Researcher: The target is a DUF3892 domain-containing protein from Desulfosporosinus: MGDYGIYKVRFNINHSKIREAQVYKIKDNTININESITMNRESIISKIYSHDSFVTLIKDPGGYLQKGAEVYIYQLCLEDYIKTEDNCIRTDYLGKLSEF

The starting nanobody, numbered sequentially, is: QVQLVESGGGSVQAGGSLRLSCAASGKTSSLLTMGWFRQAPGKEREGVAALYTISGGTYYADSVKGRFTVSLDNAKNTVYLQMNSLKPEDTALYYCAAAPLAGRRFYNPNFVSYWGQGTQVTVSA

The two are predicted to dock like this:
Amino acid sequence: MGDYGIYKVRFNINHSKIREAQVYKIKDNTININESITMNRESIISKIYSHDSFVTLIKDPGGYLQKGAEVYIYQLCLEDYIKTEDNCIRTDYLGKLSEF
Amino acid sequence: QVQLVESGGGSVQAGGSLRLSCAASGKTSSLLTMGWFRQAPGKEREGVAALYTISGGTYYADSVKGRFTVSLDNAKNTVYLQMNSLKPEDTALYYCAAAPLAGRRFYNPNFVSYWGQGTQVTVSA
């Protein structure tokens, strides 16, 4: 069972779904900034269904990474979307993360 | 438009077992998580056990791990909670819960979309 932070994302061409994410492992509430992983969307979804946790990572005013919002799967019209807040929009939504 | 109906609650002596059932009806195809919460007198409602309907994966509160088992009968749209080795501290009103979301957020009651009426479980010393 793993804990992960999403720092940056790469969208598909129409920005409706995340294609890939830059991810850091989190252990004991500590972000491992030395080891980033590029995860595709399918891996993120599979890991959430395996009860791994994902949160967004944001920089505070001092430039340090902090945990943001919890990422969950929400199903609309029989399609899975990954979100940090409830909206009825058929897109992934993880807040305002930087793109890479 | 999902309805959840619990059954199987009752009184039992410590060390005993009970099995709760929750039948889901309506537009159940959108549910990604089904599970159980409980609320003891004077306490907040807490997550007990949950199951992801697509993967079959399960999650338990630490206080019930190894004693409780959540399972799903897809053909009947019914989720079960098998409660073994019951303790007086398990005494609570048990609620079935469901949502069209998957993730650890489900244990926050504000993200549950559908609730059952609750069924009382009482465990005497």
């Amino acid at each position: 069972m793993g804990d992960y932070g999403i720092y940056k994302v790469r969208f598909n061409i129409n920005h409706s779904k995340i294609r890939e994410a830059q991810v850091y492992k989190i252990k004991d509430n500590t972000i491992n900034i030395n080891e980033s992983i590029t995860m595709n969307r399918e891996s993120i979804i599979s890991k959430i269904y395996s009860h791994d946790s994902f949160v967004t990572l944001i920089k505070d005013p001092g430039g340090y990474l902090q945990k943001g919002a919890e990422v969950y799967i929400y199903q609309l019209c029989l399609e899975d979307y990954i979100k940090t807040e409830d909206n009825c929009i058929r897109t992934d939504y993880l807040g305002k993360l930087s793109e890479f | 438009q999902v309805q959840l109906v619990e059954s199987g609650g009752g009184s039992v002596q410590a060390g005993g077992s009970l099995r709760l059932s929750c039948a889901a009806s309506g537009k159940t195809s959108s549910l990604l998580t089904m599970g159980w919460f409980r609320q003891a007198p004077g306490k907040e409602r807490e997550g007990v056990a949950a199951l992801y309907t697509i993967s079959g994966g399960t999650y338990y509160a630490d206080s019930v791990k190894g004693r409780f088992t959540v399972s799903l009968d897809n053909a009947k749209n019914t989720v079960y909670l098998q409660m073994n080795s019951l303790k007086p501290e398990d005494t609570a009103l048990y609620y079935c819960a469901a949502a069209p979301l998957a993730g650890r957020r489900f244990y926050n009651p504000n993200f549950v979309s559908y609730w059952g009426q609750g069924t009382q479980v009482t465990v005497s010393a």

How does it sit?

Modeller: All structures and binding effects here are predicted, not measured. CDR2 residues Y52, I54, S55 and Y59 gather around target Y49 and H51. In CDR3, P100 and A102 pair backbones with target strand residues Q75 and I73, R104 forms a salt bridge with target D3, and R105 hydrogen-bonds to target Y72. CDR1's L32 rests against target I73 and Q75.

Researcher: How does S29F+S55T rank against this baseline?

Modeller: Far below it in predicted binding. S29 grazes target Q75 and L78, while S55 hydrogen-bonds to target Y49's backbone. Both mutations add bulk, but the variant has no reliable pose to explain the drop.

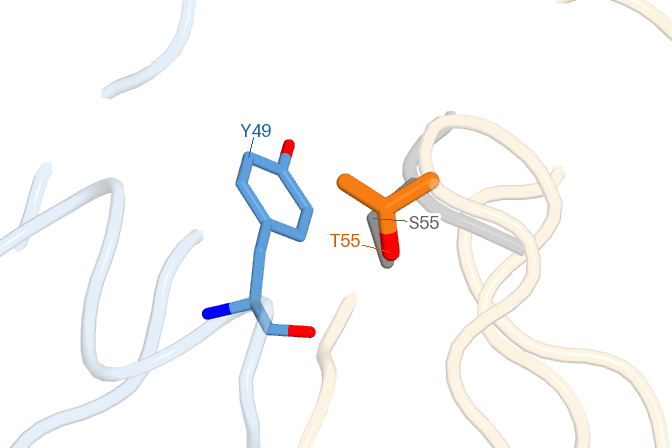
S55T overlaid on the earlier pose beside target Y49, with the old side chain gray, the new orange and target residues blue. The close-ups each come from a single predicted structure, whose polar contacts are dashed; the text counts only contacts that most of the models share.

Researcher: What's the verdict on S30G+P100I?

Modeller: Unfavourable, with weaker binding predicted. S30 only brushes target Q75, whereas P100 lies against target Y74. Losing proline and adding glycine might loosen both loops, though the variant's placement is uncertain.

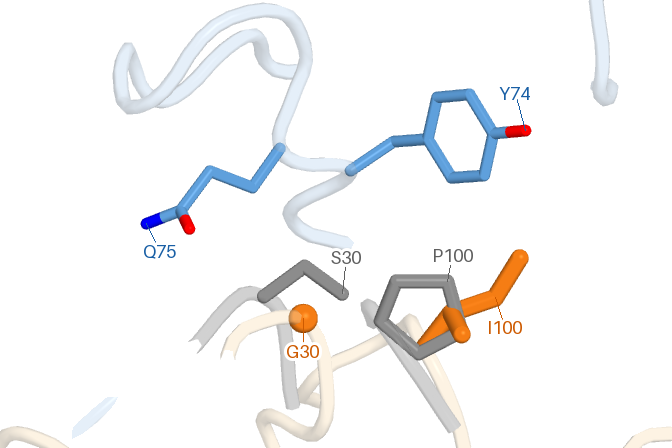
P100I and S30G with target Y74 and Q75.

Researcher: Could S29F+G57Y+Y59F+F111H weaken the interaction?

Modeller: Unlikely; it should strengthen it greatly, and becomes the baseline. F29 now packs against target L78, and Y57 covers target S50 and H51, where glycine made no steady contact. F59 keeps its contact with target H51, H111 still skims target D86, and R104 gains a backbone hydrogen bond to target E70. The added aromatic packing plausibly helps, though no mutation is isolated.

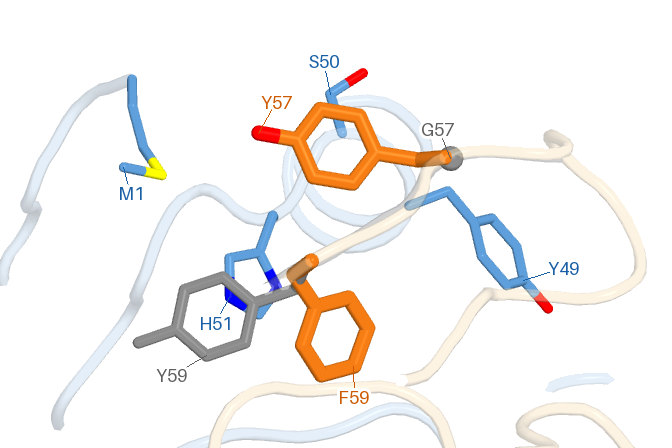
G57Y and Y59F near target Y49, S50 and H51.

Researcher: How would you describe the impact of F59R+R104T?

Modeller: Strongly negative, most likely, and no dependable pose emerges. F59's ring against target H51 gives way to a flexible cation. Threonine also lacks the charge and reach behind R104's salt bridge to target D3.

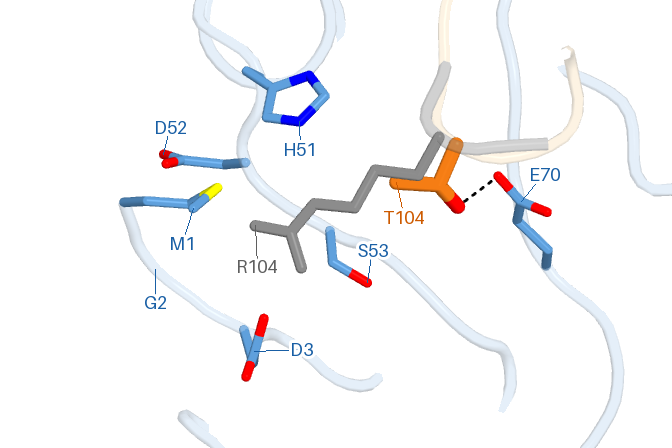
R104T with target D3, H51, S53 and E70.

Researcher: L32I+Y52K+I54V+R105F: keep or toss?

Modeller: Toss; predicted binding worsens sharply, leaving no clear pose. Y52's ring contacts target Y49 and H51, and R105 hydrogen-bonds to target Y72. Replacing either may matter, but the subtler changes at L32 and I54 cannot be judged separately.

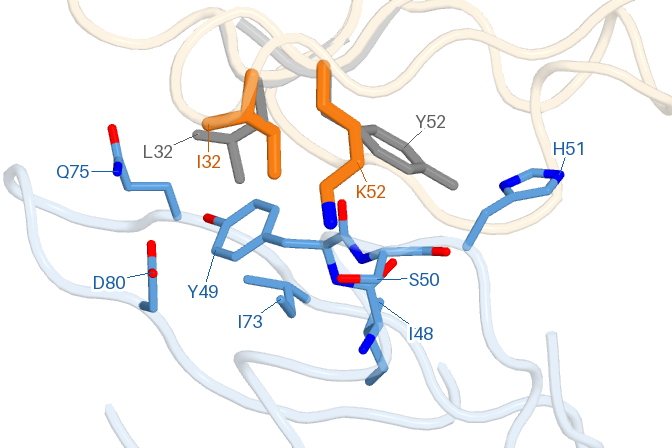
Y52K and L32I overlaid on the earlier pose near target Y49, H51, I73 and Q75.

Researcher: Where does S30G+Y57L rank?

Modeller: Far below the baseline in predicted binding, with its position unresolved. Leucine may not reproduce Y57's flat contact with target S50 and H51. However, S30G features in an earlier decline too, so it could contribute.

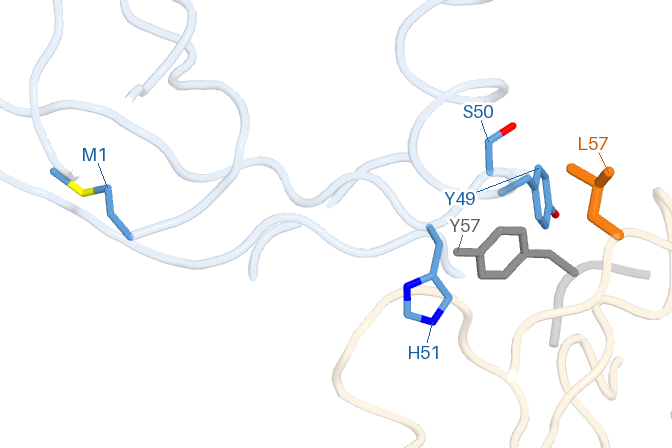
Y57L near target S50 and H51.

Researcher: What's the verdict on Y52L+S55G?

Modeller: Very unfavourable: much weaker predicted binding and no trustworthy pose. Leucine lacks Y52's ring and its hydrogen-bonding capacity toward target H51, while glycine removes the side chain touching target Y49. Together they probably undercut CDR2's hold.

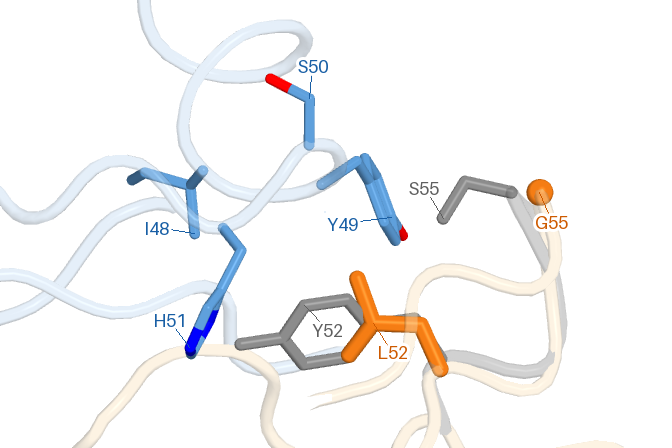
Y52L and S55G near target Y49 and H51.

Researcher: Could L31I+L32I weaken binding?

Modeller: Unlikely; it should strengthen it, so both mutations join the baseline. Position 31 makes no steady contact either way. Position 32 keeps target Q75 but trades target I73 for Y49. Isoleucine's branching may fit better there, although I31 could act through loop shape.

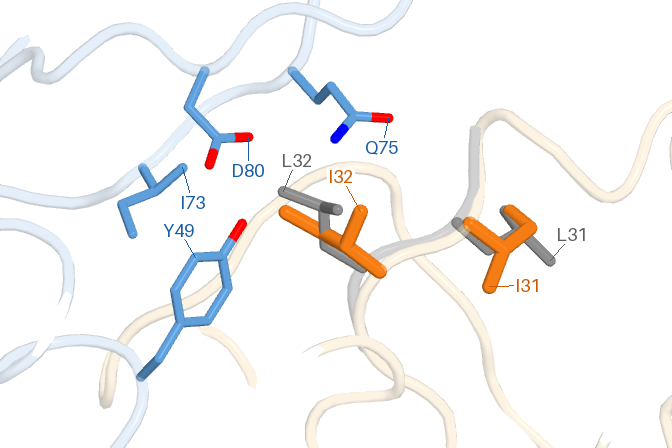
L32I and L31I with target Y49, I73 and Q75.

Researcher: What's the impact of Y57N+P100H+L101V+R104T?

Modeller: Heavily negative, by prediction. T104 touches target S53 and hydrogen-bonds to target E70, but loses the bridge to target D3. N57 swaps ring packing for a hydrogen bond to target Y49's backbone. H100 retains backbone pairing but loses target Y74, which V101 picks up, and I32 leaves target Y49. The new contacts apparently cannot repay these losses.

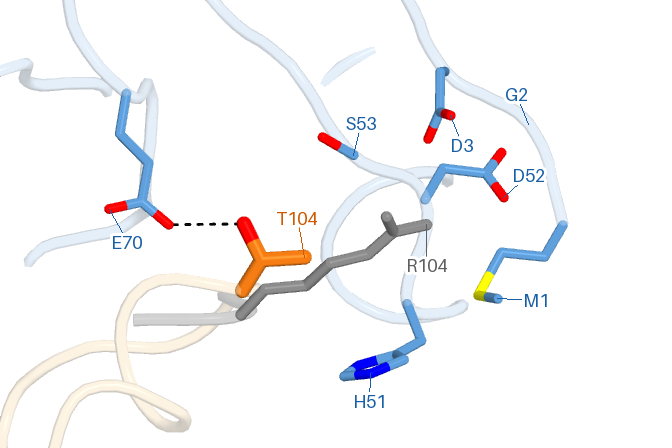
R104T with target D3, H51, S53 and E70.

Researcher: S55T+S113A: keep or toss?

Modeller: Either; predicted binding is about the same, so the baseline stands. T55 still touches target Y49 without serine's hydrogen bond, suggesting that bond is dispensable. Position 113 has no steady contact before or after.

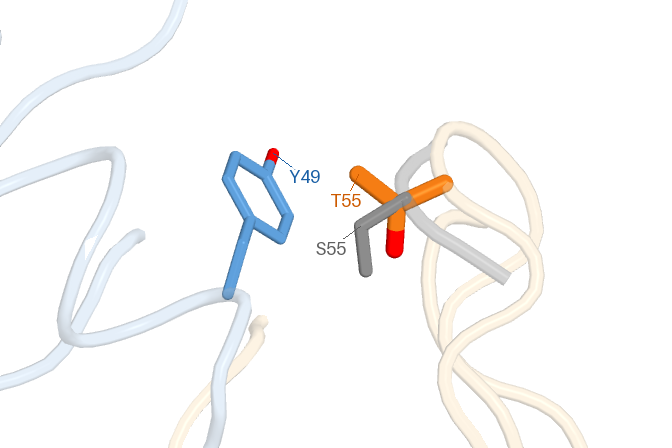
S55T beside target Y49.

Researcher: How does Y52F+F59T+A102K+R104F rank?

Modeller: Far below the baseline in modelled binding, without a credible pose. Lysine may crowd A102's spot against target Y49 and I73. The variant also gives up Y52's hydroxyl and F59's ring near target H51, plus R104's charge.

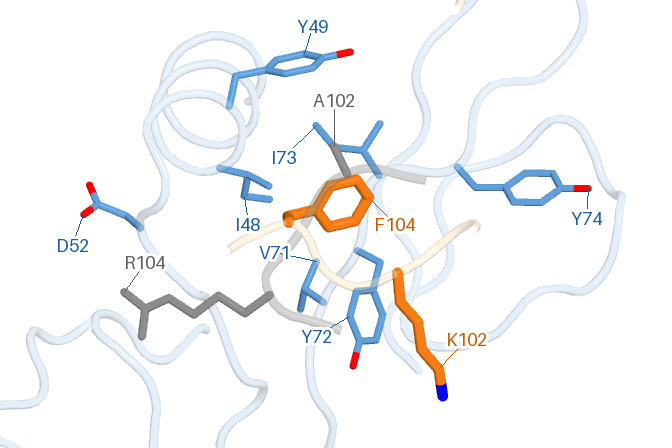
R104F and A102K near target Y49, D52, Y72 and I73.

Researcher: What's the verdict on Y57R+F59V?

Modeller: Unfavourable, with far weaker binding expected. R57 keeps target S50 but loses H51. V59 still reaches that histidine with a smaller side chain. This suggests the patch prefers broad aromatic faces.

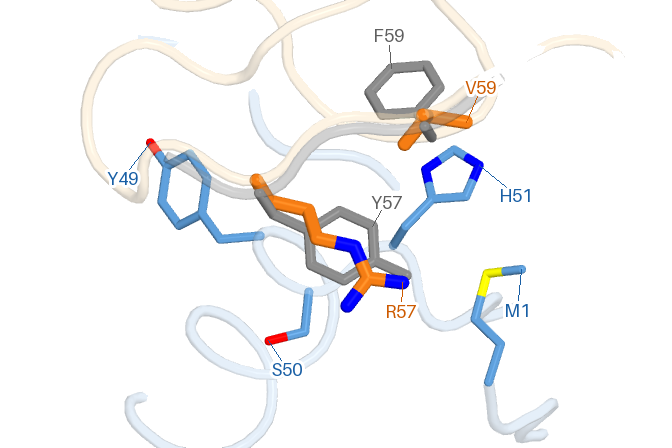
Y57R and F59V near target S50 and H51.

Researcher: Could I32M+Y52A+P100I+L101Y weaken the interaction?

Modeller: Yes, it likely weakens it severely, and no pose is convincing. Alanine strips away Y52's ring beside target Y49 and H51. The other mutations reshape side chains along target Y72 to Q75, so the cause remains ambiguous.

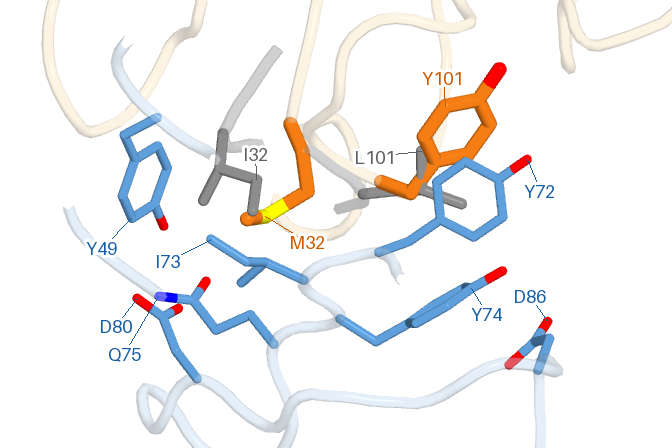
I32M and L101Y near target Y49, Y72, Y74 and Q75.

Researcher: How would you describe the impact of S55Y+F59T+A102Q+R104H?

Modeller: Very negative, most likely; the variant cannot be placed reliably. Two small residues beside target Y49 grow, possibly crowding it, and F59's ring disappears. Histidine, shorter and mostly neutral, is probably a poor substitute for R104 opposite target D3.

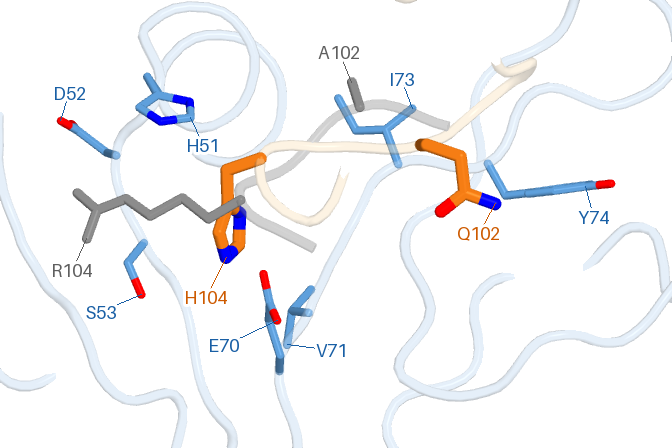
R104H and A102Q overlaid on the earlier pose near target H51, S53, E70 and I73.

Researcher: S55T+Y107S: keep or toss?

Modeller: Keep; predicted binding improves, making this the baseline. T55 touches target Y49 without serine's hydrogen bond, while Y57 gains one to target S50's backbone. Position 107 has no steady contact in either form. Since S55T+S113A is neutral, Y107S may help indirectly, though the contacts don't show how.

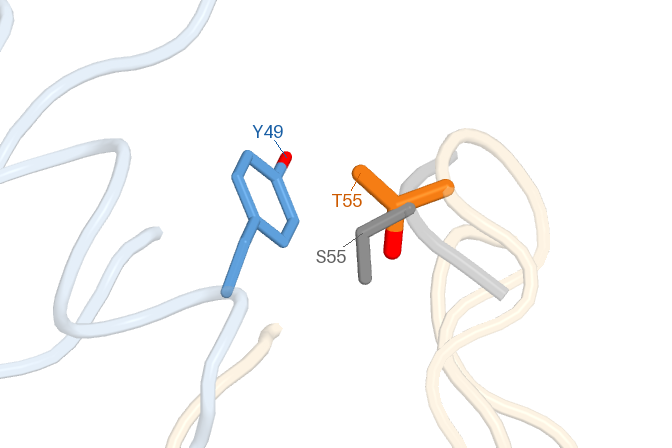
S55T next to target Y49.

Researcher: Where does F29Y+I32L+F59Y+L101P rank?

Modeller: Far below the baseline in predicted binding, with no settled pose. L101 now only grazes the target, but proline could distort the backbone between P100 and A102, which both pair with the target strand. The added hydroxyls near target L78 and H51 and the reversal at 32 may also contribute.

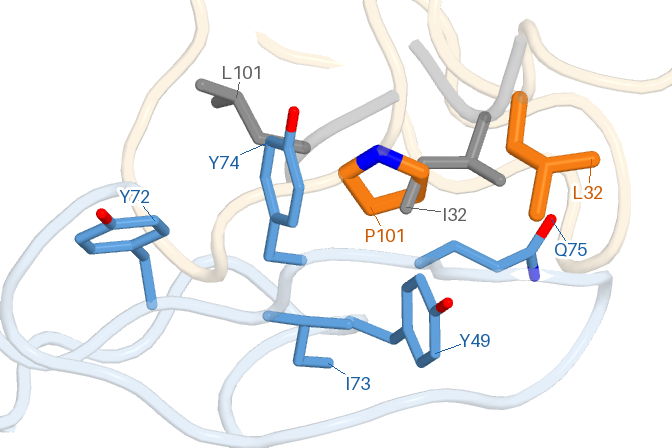
L101P and I32L overlaid on the earlier pose along target Y72 to Q75.

Researcher: What's the verdict on I32A+F59Y+R105G+S113A?

Modeller: Unfavourable, with much weaker binding predicted. G105 loses arginine's salt bridge to target D86 and its contacts with target Y72, and hardly touches target E70. A32 scarcely reaches target Q75. Y59 still meets target H51, but Y57's hydrogen bond disappears, and position 113 still has no steady contact. The truncations at 32 and 105 seem the likeliest causes.

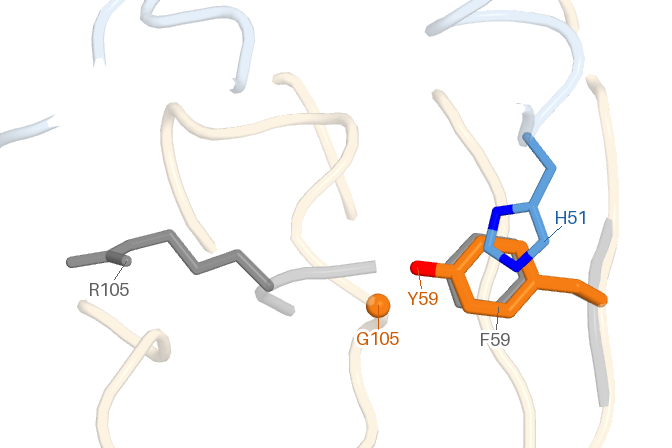
R105G and F59Y with target H51, the old binder overlaid on the new pose.

Researcher: Which design comes out best, and what does this target want?

Modeller: The best carries S29F+L31I+L32I+S55T+G57Y+Y59F+Y107S+F111H, with a confidently modelled interface and far better predicted binding than the start: QVQLVESGGGSVQAGGSLRLSCAASGKTFSIITMGWFRQAPGKEREGVAALYTITGYTFYADSVKGRFTVSLDNAKNTVYLQMNSLKPEDTALYYCAAAPLAGRRFSNPNHVSYWGQGTQVTVSA

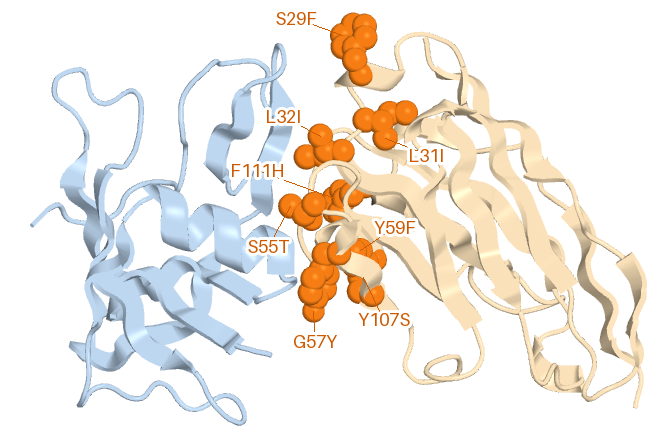
The final complex, with the target pale blue, the binder pale orange and mutated side chains as orange spheres.

Modeller: The predictions favour aromatic binder residues, Y52, Y57 and F59, around target Y49, S50 and H51, with a small serine or threonine at 55. In CDR1, they favour F29 against target L78 and I32 against target Q75. In CDR3, they favour P100 and a compact A102 pairing with the target strand, plus arginines at 104 and 105 to reach target D3 and D86.

They argue against removing those rings or charges, enlarging 102, or putting proline at 101. Because the mutations come in groups, these preferences are firmer as a pattern than for any single position.